Substitutions in a minibinder against a bacterial maleylpyruvate isomerase domain protein

The target is a bacterial protein containing a mycothiol-dependent maleylpyruvate isomerase metal-binding domain, and the sequence used here may cover just one domain of it. The binding site spans several helices and nearby loops.

Target sequence: MGKQELIAEAEETFQQLWQAVSALPEEAATRPWLGEWSVKDVLAHIAGWHREMAGVLERMARGERPVPEGVDYNDTDGWNARFAQAHKGTPWPQMLAELRASKEAFLAAARQVPDDRFEEGRAAHRIMQGTGTRHYREHLEQIAEWRQREGL

Starting minibinder, 90 residues: MEELFEKFDRLVDEAFAGKLKSEHLEDYLESIKAALKNFFKNDEEGMRELIELVESEKFESLDDFADKVFERFRNDPKLSSYLMNASLDN

Predicted structure:
């Protein structure tokens, strides 16, 4: 699967996620249901990873070091906590807007990266799967099950 | 947990022995193994379930491996974040 197919798959899967969340009322979207996380918290960390990985992809496209010195993206719990905290006070409509804006920034950055960096095993391929398609699919399945249980 | 990590590494390496045709694919496998061990480091039951998955399934590619892990553990809210690749220099 090449660059254009990976980007198209991420866009398609994102639209499915969007359909599952965009009409939720704020009361439902801010209710914790996935441990301590609400749907808003899920979207906050998706958007946060969009922004961080857009930076990685942009640096890659410029031939720069993709991961800045001193940054450890393996500290997953730390990053997710920072993203949730950054949006703690963000109103639900604004969180939805940021989710879409951050997705556009992420895919725009991906389009700048040379095609060969999207070969299987290379970083751009892994980012498109891990930050994009798989990330959306995992949460889409969780949210869809929750919505069915709650009659939403 | 050390014994489970060693068994997991061995089984995964056997599953892909001679099948990874580039250094990028070898790096990808190492990244996936590291991420999964980190994710399950305090979850012995989950690690045993992951080992069972590797023992019982055949994987057509590293993406297929990742997809099957996601499917088996799809109710865990943080797994996708852990499988995001930390080695981004290629």
């Amino acid at each position: 699967m090449g660059k254009q197919e990976l980007i198209a798959e991420a866009e398609e899967t994102f639209q499915q996620l969007w359909q599952a969340v965009s009409a939720l009322p704020e009361e439902a979207a801010t209710r914790p249901w996935l441990g301590e996380w609400s749907v808003k918290d899920v979207l906050a960390h998706i958007a946060g990873w969009h922004r961080e990985m857009a930076g990685v992809l942009e640096r890659m496209a410029r031939g720069e070091r993709p991961v800045p010195e001193g940054v450890d993206y393996n500290d997953t719990d730390g990053w997710n906590a920072r993203f949730a905290q950054a949006h703690k006070g963000t109103p639900w409509p604004q969180m939805l807007a940021e989710l879409r804006a951050s997705k556009e920034a992420f895919l725009a950055a991906a389009r700048q990266v040379p095609d060969d960096r999207f070969e299987e095993g290379r970083a751009a391929h892994r980012i498109m799967q891990g930050t994009g398609t798989r990330h959306y699919r995992e949460h889409l399945e969780q949210i869809a099950e929750w919505r069915q249980r709650e009659g939403l | 947990m050390e014994e489970l990590f060693e068994k997991f590494d061995r089984l995964v390496d056997e599953a892909f022995a001679g099948k990874l045709k580039s250094e990028h694919l070898e790096d990808y496998l190492e990244s996936i193994k590291a991420a999964l061990k980190n994710f399950f480091k305090n979850d012995e039951e989950g690690m045993r379930e992951l080992i069972e998955l590797v023992e019982s399934e055949k994987f057509e590619s590293l993406d297929d491996f990742a997809d099957k892990v996601f499917e088996r553990f799809r109710n865990d809210p943080k797994l996708s974040s852990y499988l995001m690749n930390a080695s981004l220099d290629n």

On the target, R126 and R134 offer positive charges on long side chains, while E138, E141, Q142 and E145 form a polar, acidic stretch. W49, M53 and Y73 supply nonpolar surface, T76, D77 and N80 offer hydrogen bonds, and a loop contributes E119 to R122. The binder meets this site with its second, fourth and fifth helices and adjoining loops.

All the structures and binding effects described here are computed, and none is measured. Each mutant is built on, and compared with, the best design so far, called the working design. Substitutions always refer to the binder.

The first mutant, R74Y, leaves predicted affinity about the same. The loop arginine forms a salt bridge with target E145 and a backbone hydrogen bond to Q142. Tyrosine keeps the backbone bond, lies along target E141, Q142 and E145, and hydrogen bonds to E145 and the backbone of E141. These contacts may make up for the lost charge pairing. The working design keeps arginine.

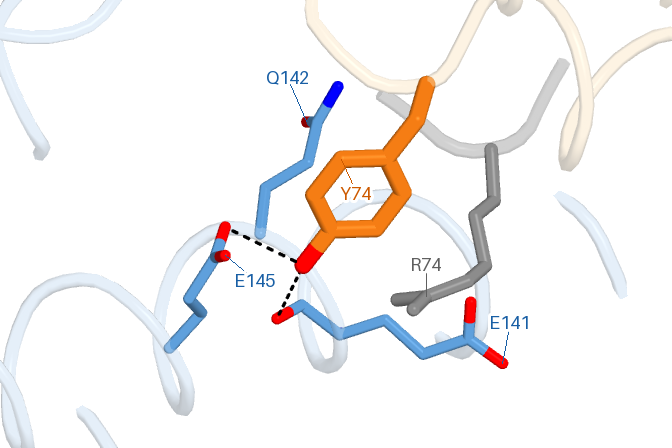
R74Y beside target E141, Q142 and E145, with the old side chain in gray, the new one in orange and target residues in blue. Only one of the repeated predictions is pictured each time, with dashes for its possible hydrogen bonds; a bond that most other predictions lack is treated as absent in the text.

A86G is predicted to be tolerated, with no clear gain. In the fifth helix, alanine only grazes target N74, whereas glycine makes a backbone hydrogen bond to it. Losses elsewhere, including the bond from binder S81 to target N80, may offset this, and alanine stays.

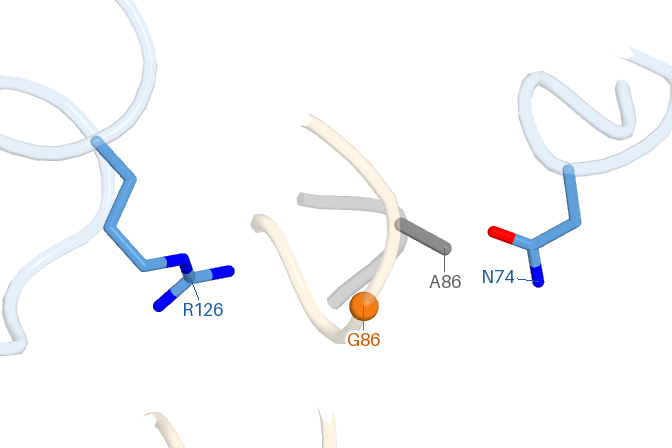
A86G with target N74 and R126.

With D89F, the modelled interaction gets much stronger. The aspartate, in the loop at the binder's end, hardly reaches target R117. Phenylalanine rests against target Y73 and makes a backbone hydrogen bond to R126. An aromatic ring plausibly suits this surface better than a nearly idle charge, though distant contacts also shift: target R134 gains a hydrogen bond from binder Y28 and loses its salt bridge with binder D67. D89F enters the working design.

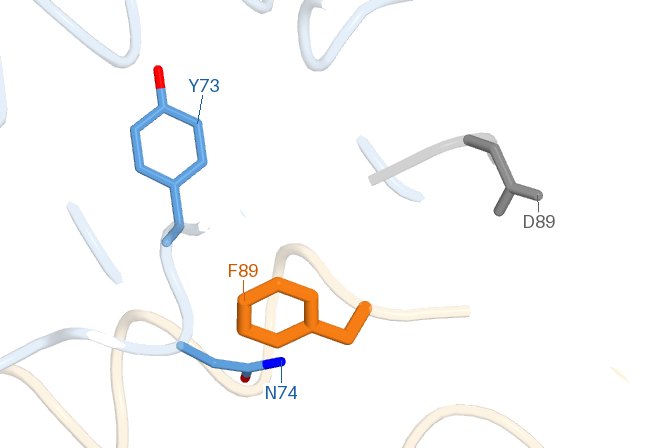
D89F near target Y73 and N74, with the old binder laid onto the new pose.

Predicted affinity increases with Y28W+L79I. In the second helix, tyrosine 28 lies against target R126 and hydrogen bonds to R134. Tryptophan gives up that bond but spreads across target G121, H125 and R126, while binder D67 regains its salt bridge with R134 and binder F89 loses contact with target Y73. Neither leucine nor isoleucine at 79 touches the target consistently. The broader ring is the more visible explanation, but the two effects cannot be separated. Both substitutions are carried forward.

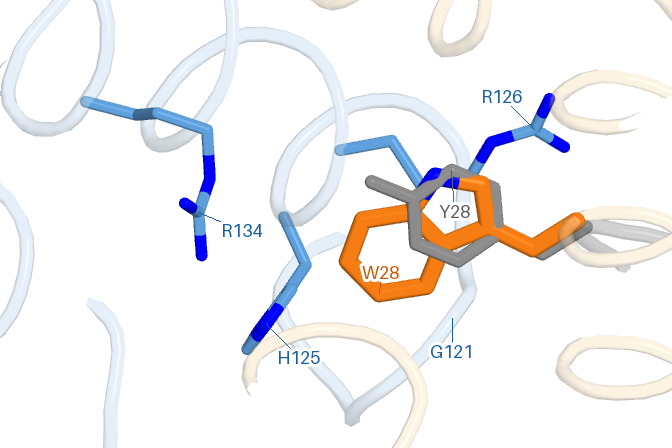
Y28W among target G121, H125, R126 and R134.

R74N weakens the modelled interaction. In the working design, this arginine forms salt bridges with target E141 and E145, and asparagine retains only the backbone hydrogen bond to Q142. Since uncharged tyrosine is tolerated in the starting design, the likely need is for a side chain long enough to reach the glutamates, with or without a positive charge. Arginine is retained.

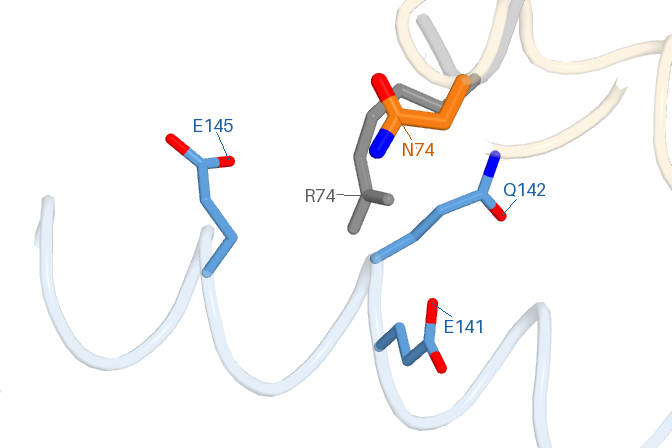
R74N facing target E141, Q142 and E145.

K21F makes little difference to predicted affinity. Neither lysine nor phenylalanine at this loop position has a lasting contact with the target, so the added ring apparently finds no surface to cover. It is not adopted.

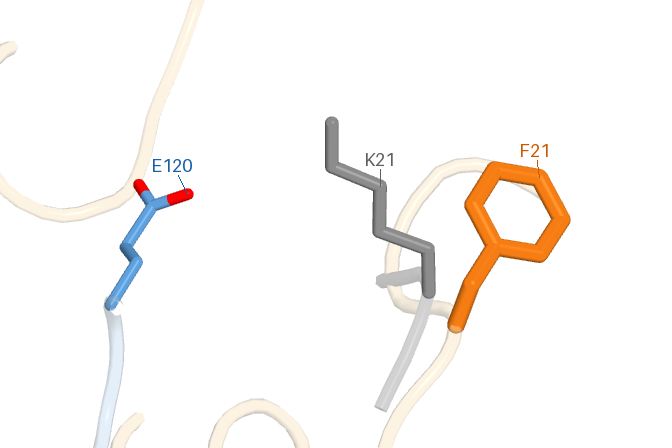
K21F with target E120.

Y82I is predicted to be damaging. From the fifth helix, tyrosine sits against target T76 and D77 and hydrogen bonds to D77. Isoleucine is shorter, has no polar group, and merely brushes T76. This polar patch seems to reward the ring's reach, its hydroxyl or both, and the working design keeps tyrosine.

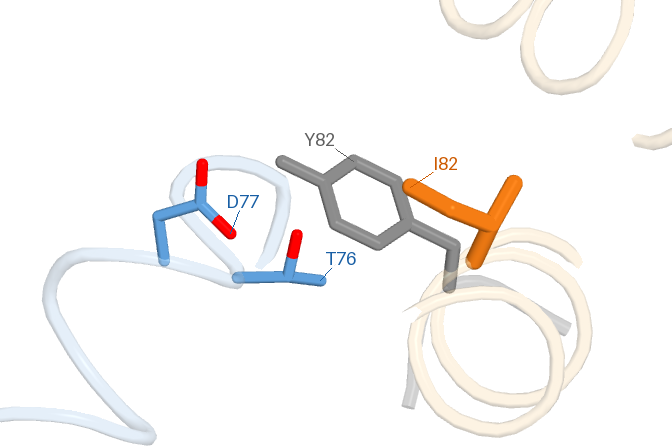
Y82I beside target T76 and D77.

With S22E+S87D, predicted affinity decreases. Loop position 22 loses a marginal contact with target E120. At 87, in the fifth helix, serine touches target R126, and aspartate adds a backbone hydrogen bond to it, contact with G130 and a salt bridge with R134. Those gains do not explain the result. The cost may come from partly burying a charge, from placing a glutamate near target E120, or from the loss of binder S31's bond to target R126 and binder N85's contact with target W49. Neither substitution is kept.

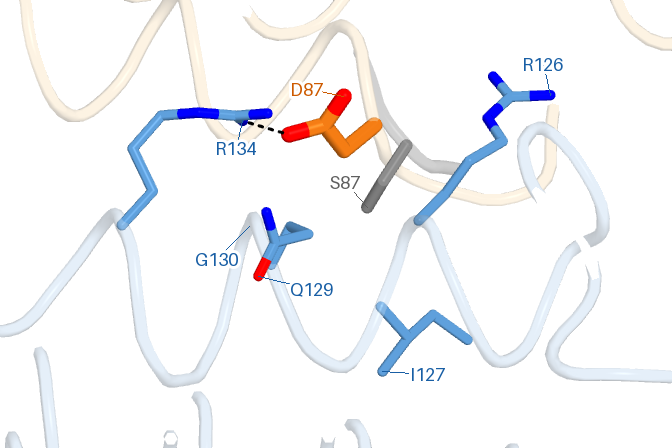
S87D among target R126, I127, Q129, G130 and R134.

A66L+S87A is predicted to be advantageous. Position 66, in the fourth helix, meets target R134 before and after, but leucine offers more nonpolar surface to the arginine's hydrocarbon stem. Alanine 87 keeps serine's contact with target R126 and adds a backbone hydrogen bond to it. That arginine also gains a salt bridge with binder D27 as its hydrogen bonding partners change. Fuller packing and alanine's preference for helices could both contribute, and the pair joins the working design.

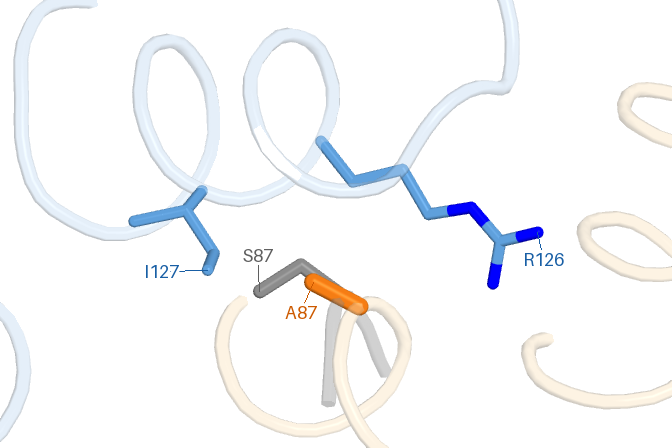
S87A next to target R126 and I127.

L25E leaves the modelled interaction essentially unchanged. Leucine, in the second helix, touches target E120 and G121. Glutamate still touches E120 but brings a like charge close to it. The expected repulsion has no evident net cost, perhaps because water screens it. Leucine stays.

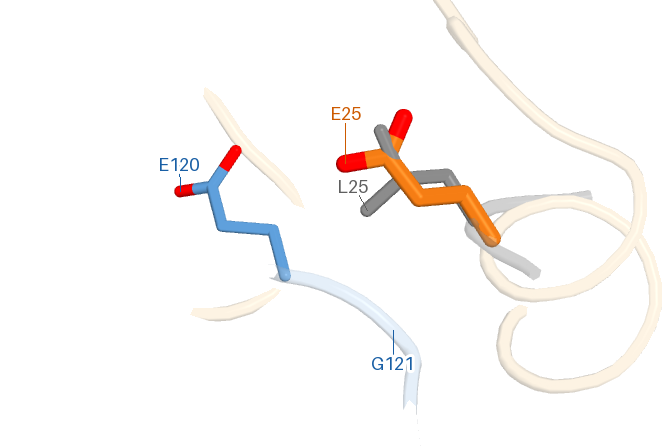
L25E beside target E120 and G121.

Predicted affinity holds steady with E71D. The glutamate in the fourth helix sits near target E141, and the shorter aspartate preserves that pairing of like charges. The salt bridge from binder D27 to target R126 disappears without a clear penalty. The mutant is set aside.

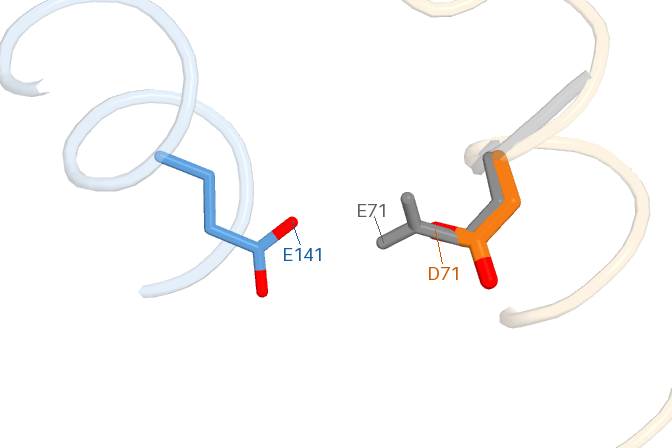
E71D with target E141.

At the same position, E71I is predicted to be neutral. Isoleucine removes the negative charge near target E141 but finds no stable contact of its own, and binder D27 again loses its salt bridge. Relieving an apparent repulsion does not necessarily improve a design, and glutamate remains.

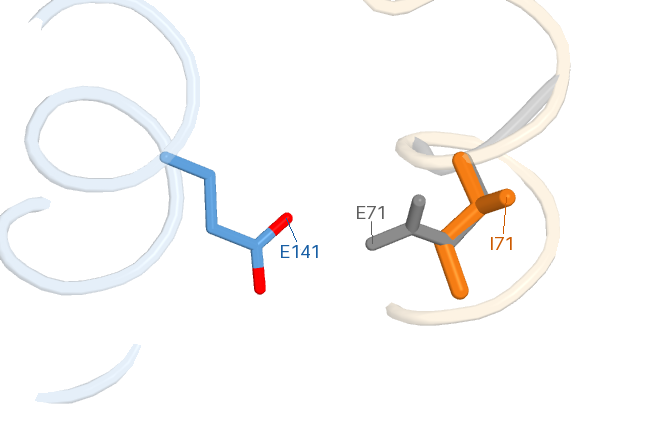
E71I with target E141.

L29K has no appreciable effect on the modelled interaction. Although it neighbours binder W28, position 29 does not engage the target consistently as either leucine or lysine, which may be why the new charge matters so little. The working design is unchanged.

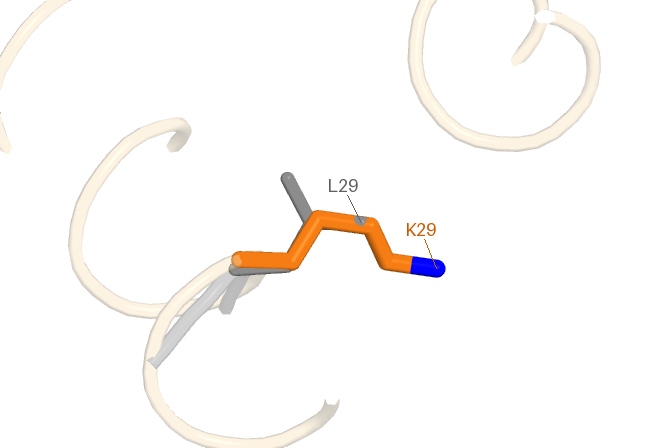
L29K, with no target residue close enough to be drawn.

The modelled interaction gets stronger with H24F+N75Y. Histidine 24, in the second helix, lies against target G121 and R122 and makes a backbone hydrogen bond to R126. Phenylalanine preserves all of this and extends to target E119. At loop position 75, asparagine and tyrosine alike only skim target L34. Better coverage of the target loop by a larger, less polar ring is a reasonable inference, although a contribution from position 75 cannot be excluded. Both substitutions are adopted.

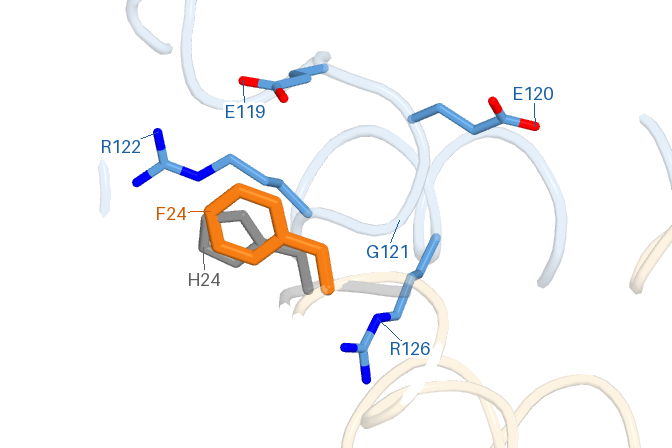
H24F alongside target E119, E120, G121, R122 and R126.

L66I decreases predicted affinity. Both isomers contact target R134, so the local contacts do not account for the difference. Isoleucine branches closer to the backbone and may sit less comfortably in the helix or shift the binder. Such a shift would fit the contacts lost elsewhere, between binder F24 and target E119 and between binder M84 and target H135. Leucine is kept.

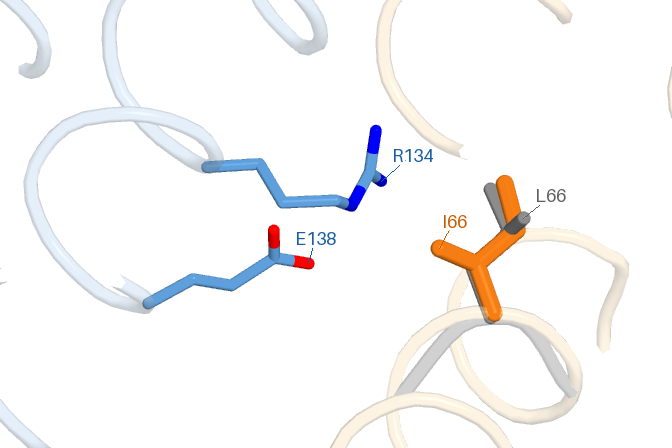
L66I near target R134 and E138.

F70Y+A87I makes the modelled interaction weaker. Phenylalanine 70, in the fourth helix, rests on target E138 and Q142. Tyrosine stays on E138 and hydrogen bonds to its backbone, but loses Q142. Isoleucine 87 reaches beyond target R126 to I127 and G130, and binder R74 loses its salt bridge with target E141. Both aspartate and isoleucine at 87 thus add contacts in mutants that fare worse, which suggests limited room there, though each comes with a second substitution. This pair is dropped.

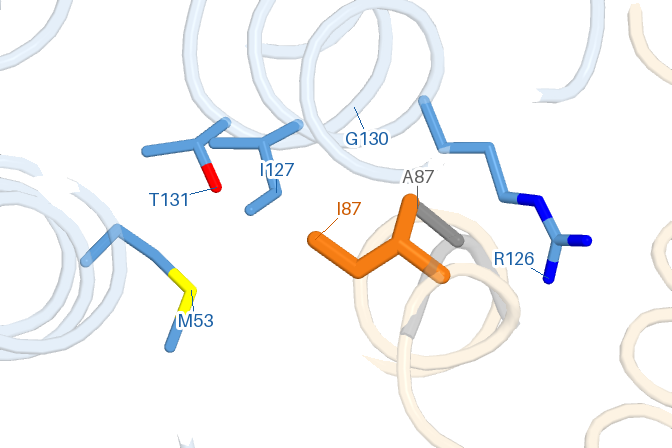
A87I among target M53, R126, I127, G130 and T131.

S80M+S81D is predicted to be severely damaging. In the fifth helix, serine 80 hydrogen bonds to target E138 and touches H139, while serine 81 hydrogen bonds to target N80. Methionine loses the E138 bond and presses against target E138, H139 and Q142. Aspartate bonds to target H45, N80 and H135 and touches T76. Despite the added contacts, bulk and charge may be costly where small polar side chains already fit. Both serines stay.

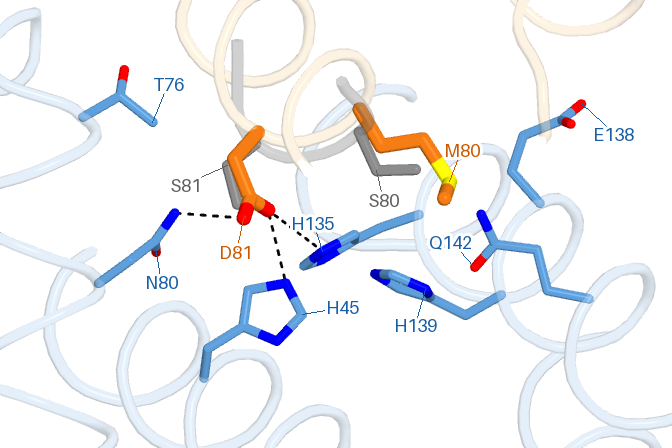
S80M and S81D with target H45, T76, N80, H135, E138, H139 and Q142.

With F24H+S80M, predicted affinity decreases sharply. Returning to histidine at 24 gives up the contact with target E119. Methionine 80 again lacks the hydrogen bond to target E138, this time lying against R134, H135 and E138, and binder F70 again loses target Q142. S80M is common to both large predicted losses, making it the leading suspect, although it is never tested alone. The mutant is not carried forward.

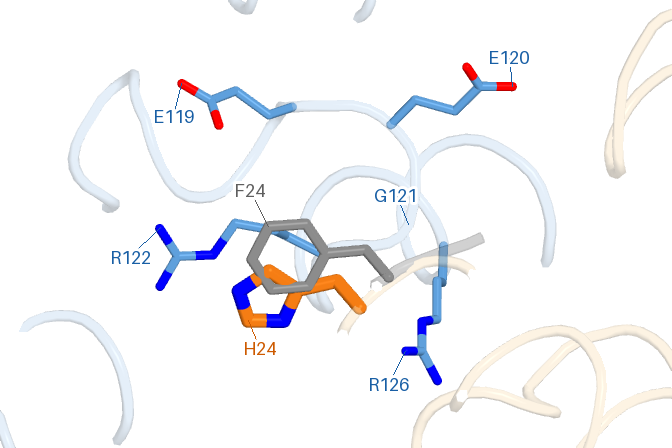
F24H alongside target E119, E120, G121, R122 and R126.

The best design overall is the working design carrying H24F+Y28W+A66L+N75Y+L79I+S87A+D89F. Its modelled interaction is much stronger than that of the starting binder, and its interface is predicted with confidence.

Final sequence: MEELFEKFDRLVDEAFAGKLKSEFLEDWLESIKAALKNFFKNDEEGMRELIELVESEKFESLDDFLDKVFERFRYDPKISSYLMNAALFN

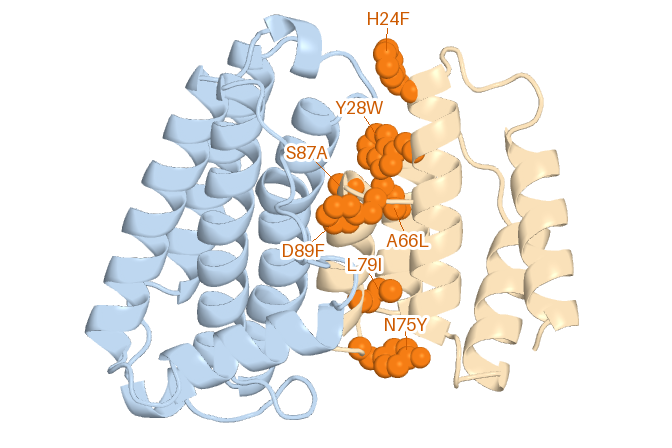
The whole final complex, with the target in pale blue, the binder in pale orange and the side chains that differ from the start as orange spheres.

For this target, the predictions favor aromatic and nonpolar side chains where there is surface to cover. Binder F24 and W28 lie over the target's E119 to R122 loop and the nearby H125 and R126, and leucine is preferred to isoleucine at 66, against target R134. Phenylalanine at 89 gives the clearest predicted gain from a single substitution and ends up against target N74. Binder M84 and L88, never varied here, cover the nonpolar patch of target W49, M53 and Y73.

Around these, the favored design pairs binder D27 with target R126, and binder D67 with target R134 and R137. The predictions prefer a long side chain at binder position 74, arginine or tyrosine, to reach target E141 and E145, and tyrosine at 82 to meet target T76 and D77. On the less direct evidence of paired substitutions, they also favor small residues on the fifth helix, with serine at 80 and 81 and alanine at 87.

They argue against shortening the binder side chains at 74 or 82, and against adding bulk or charge at 80, 81 or 87, even when that creates new contacts. The substitutions tried at binder positions 21, 25, 29, 71 and 86 offer no clear predicted benefit.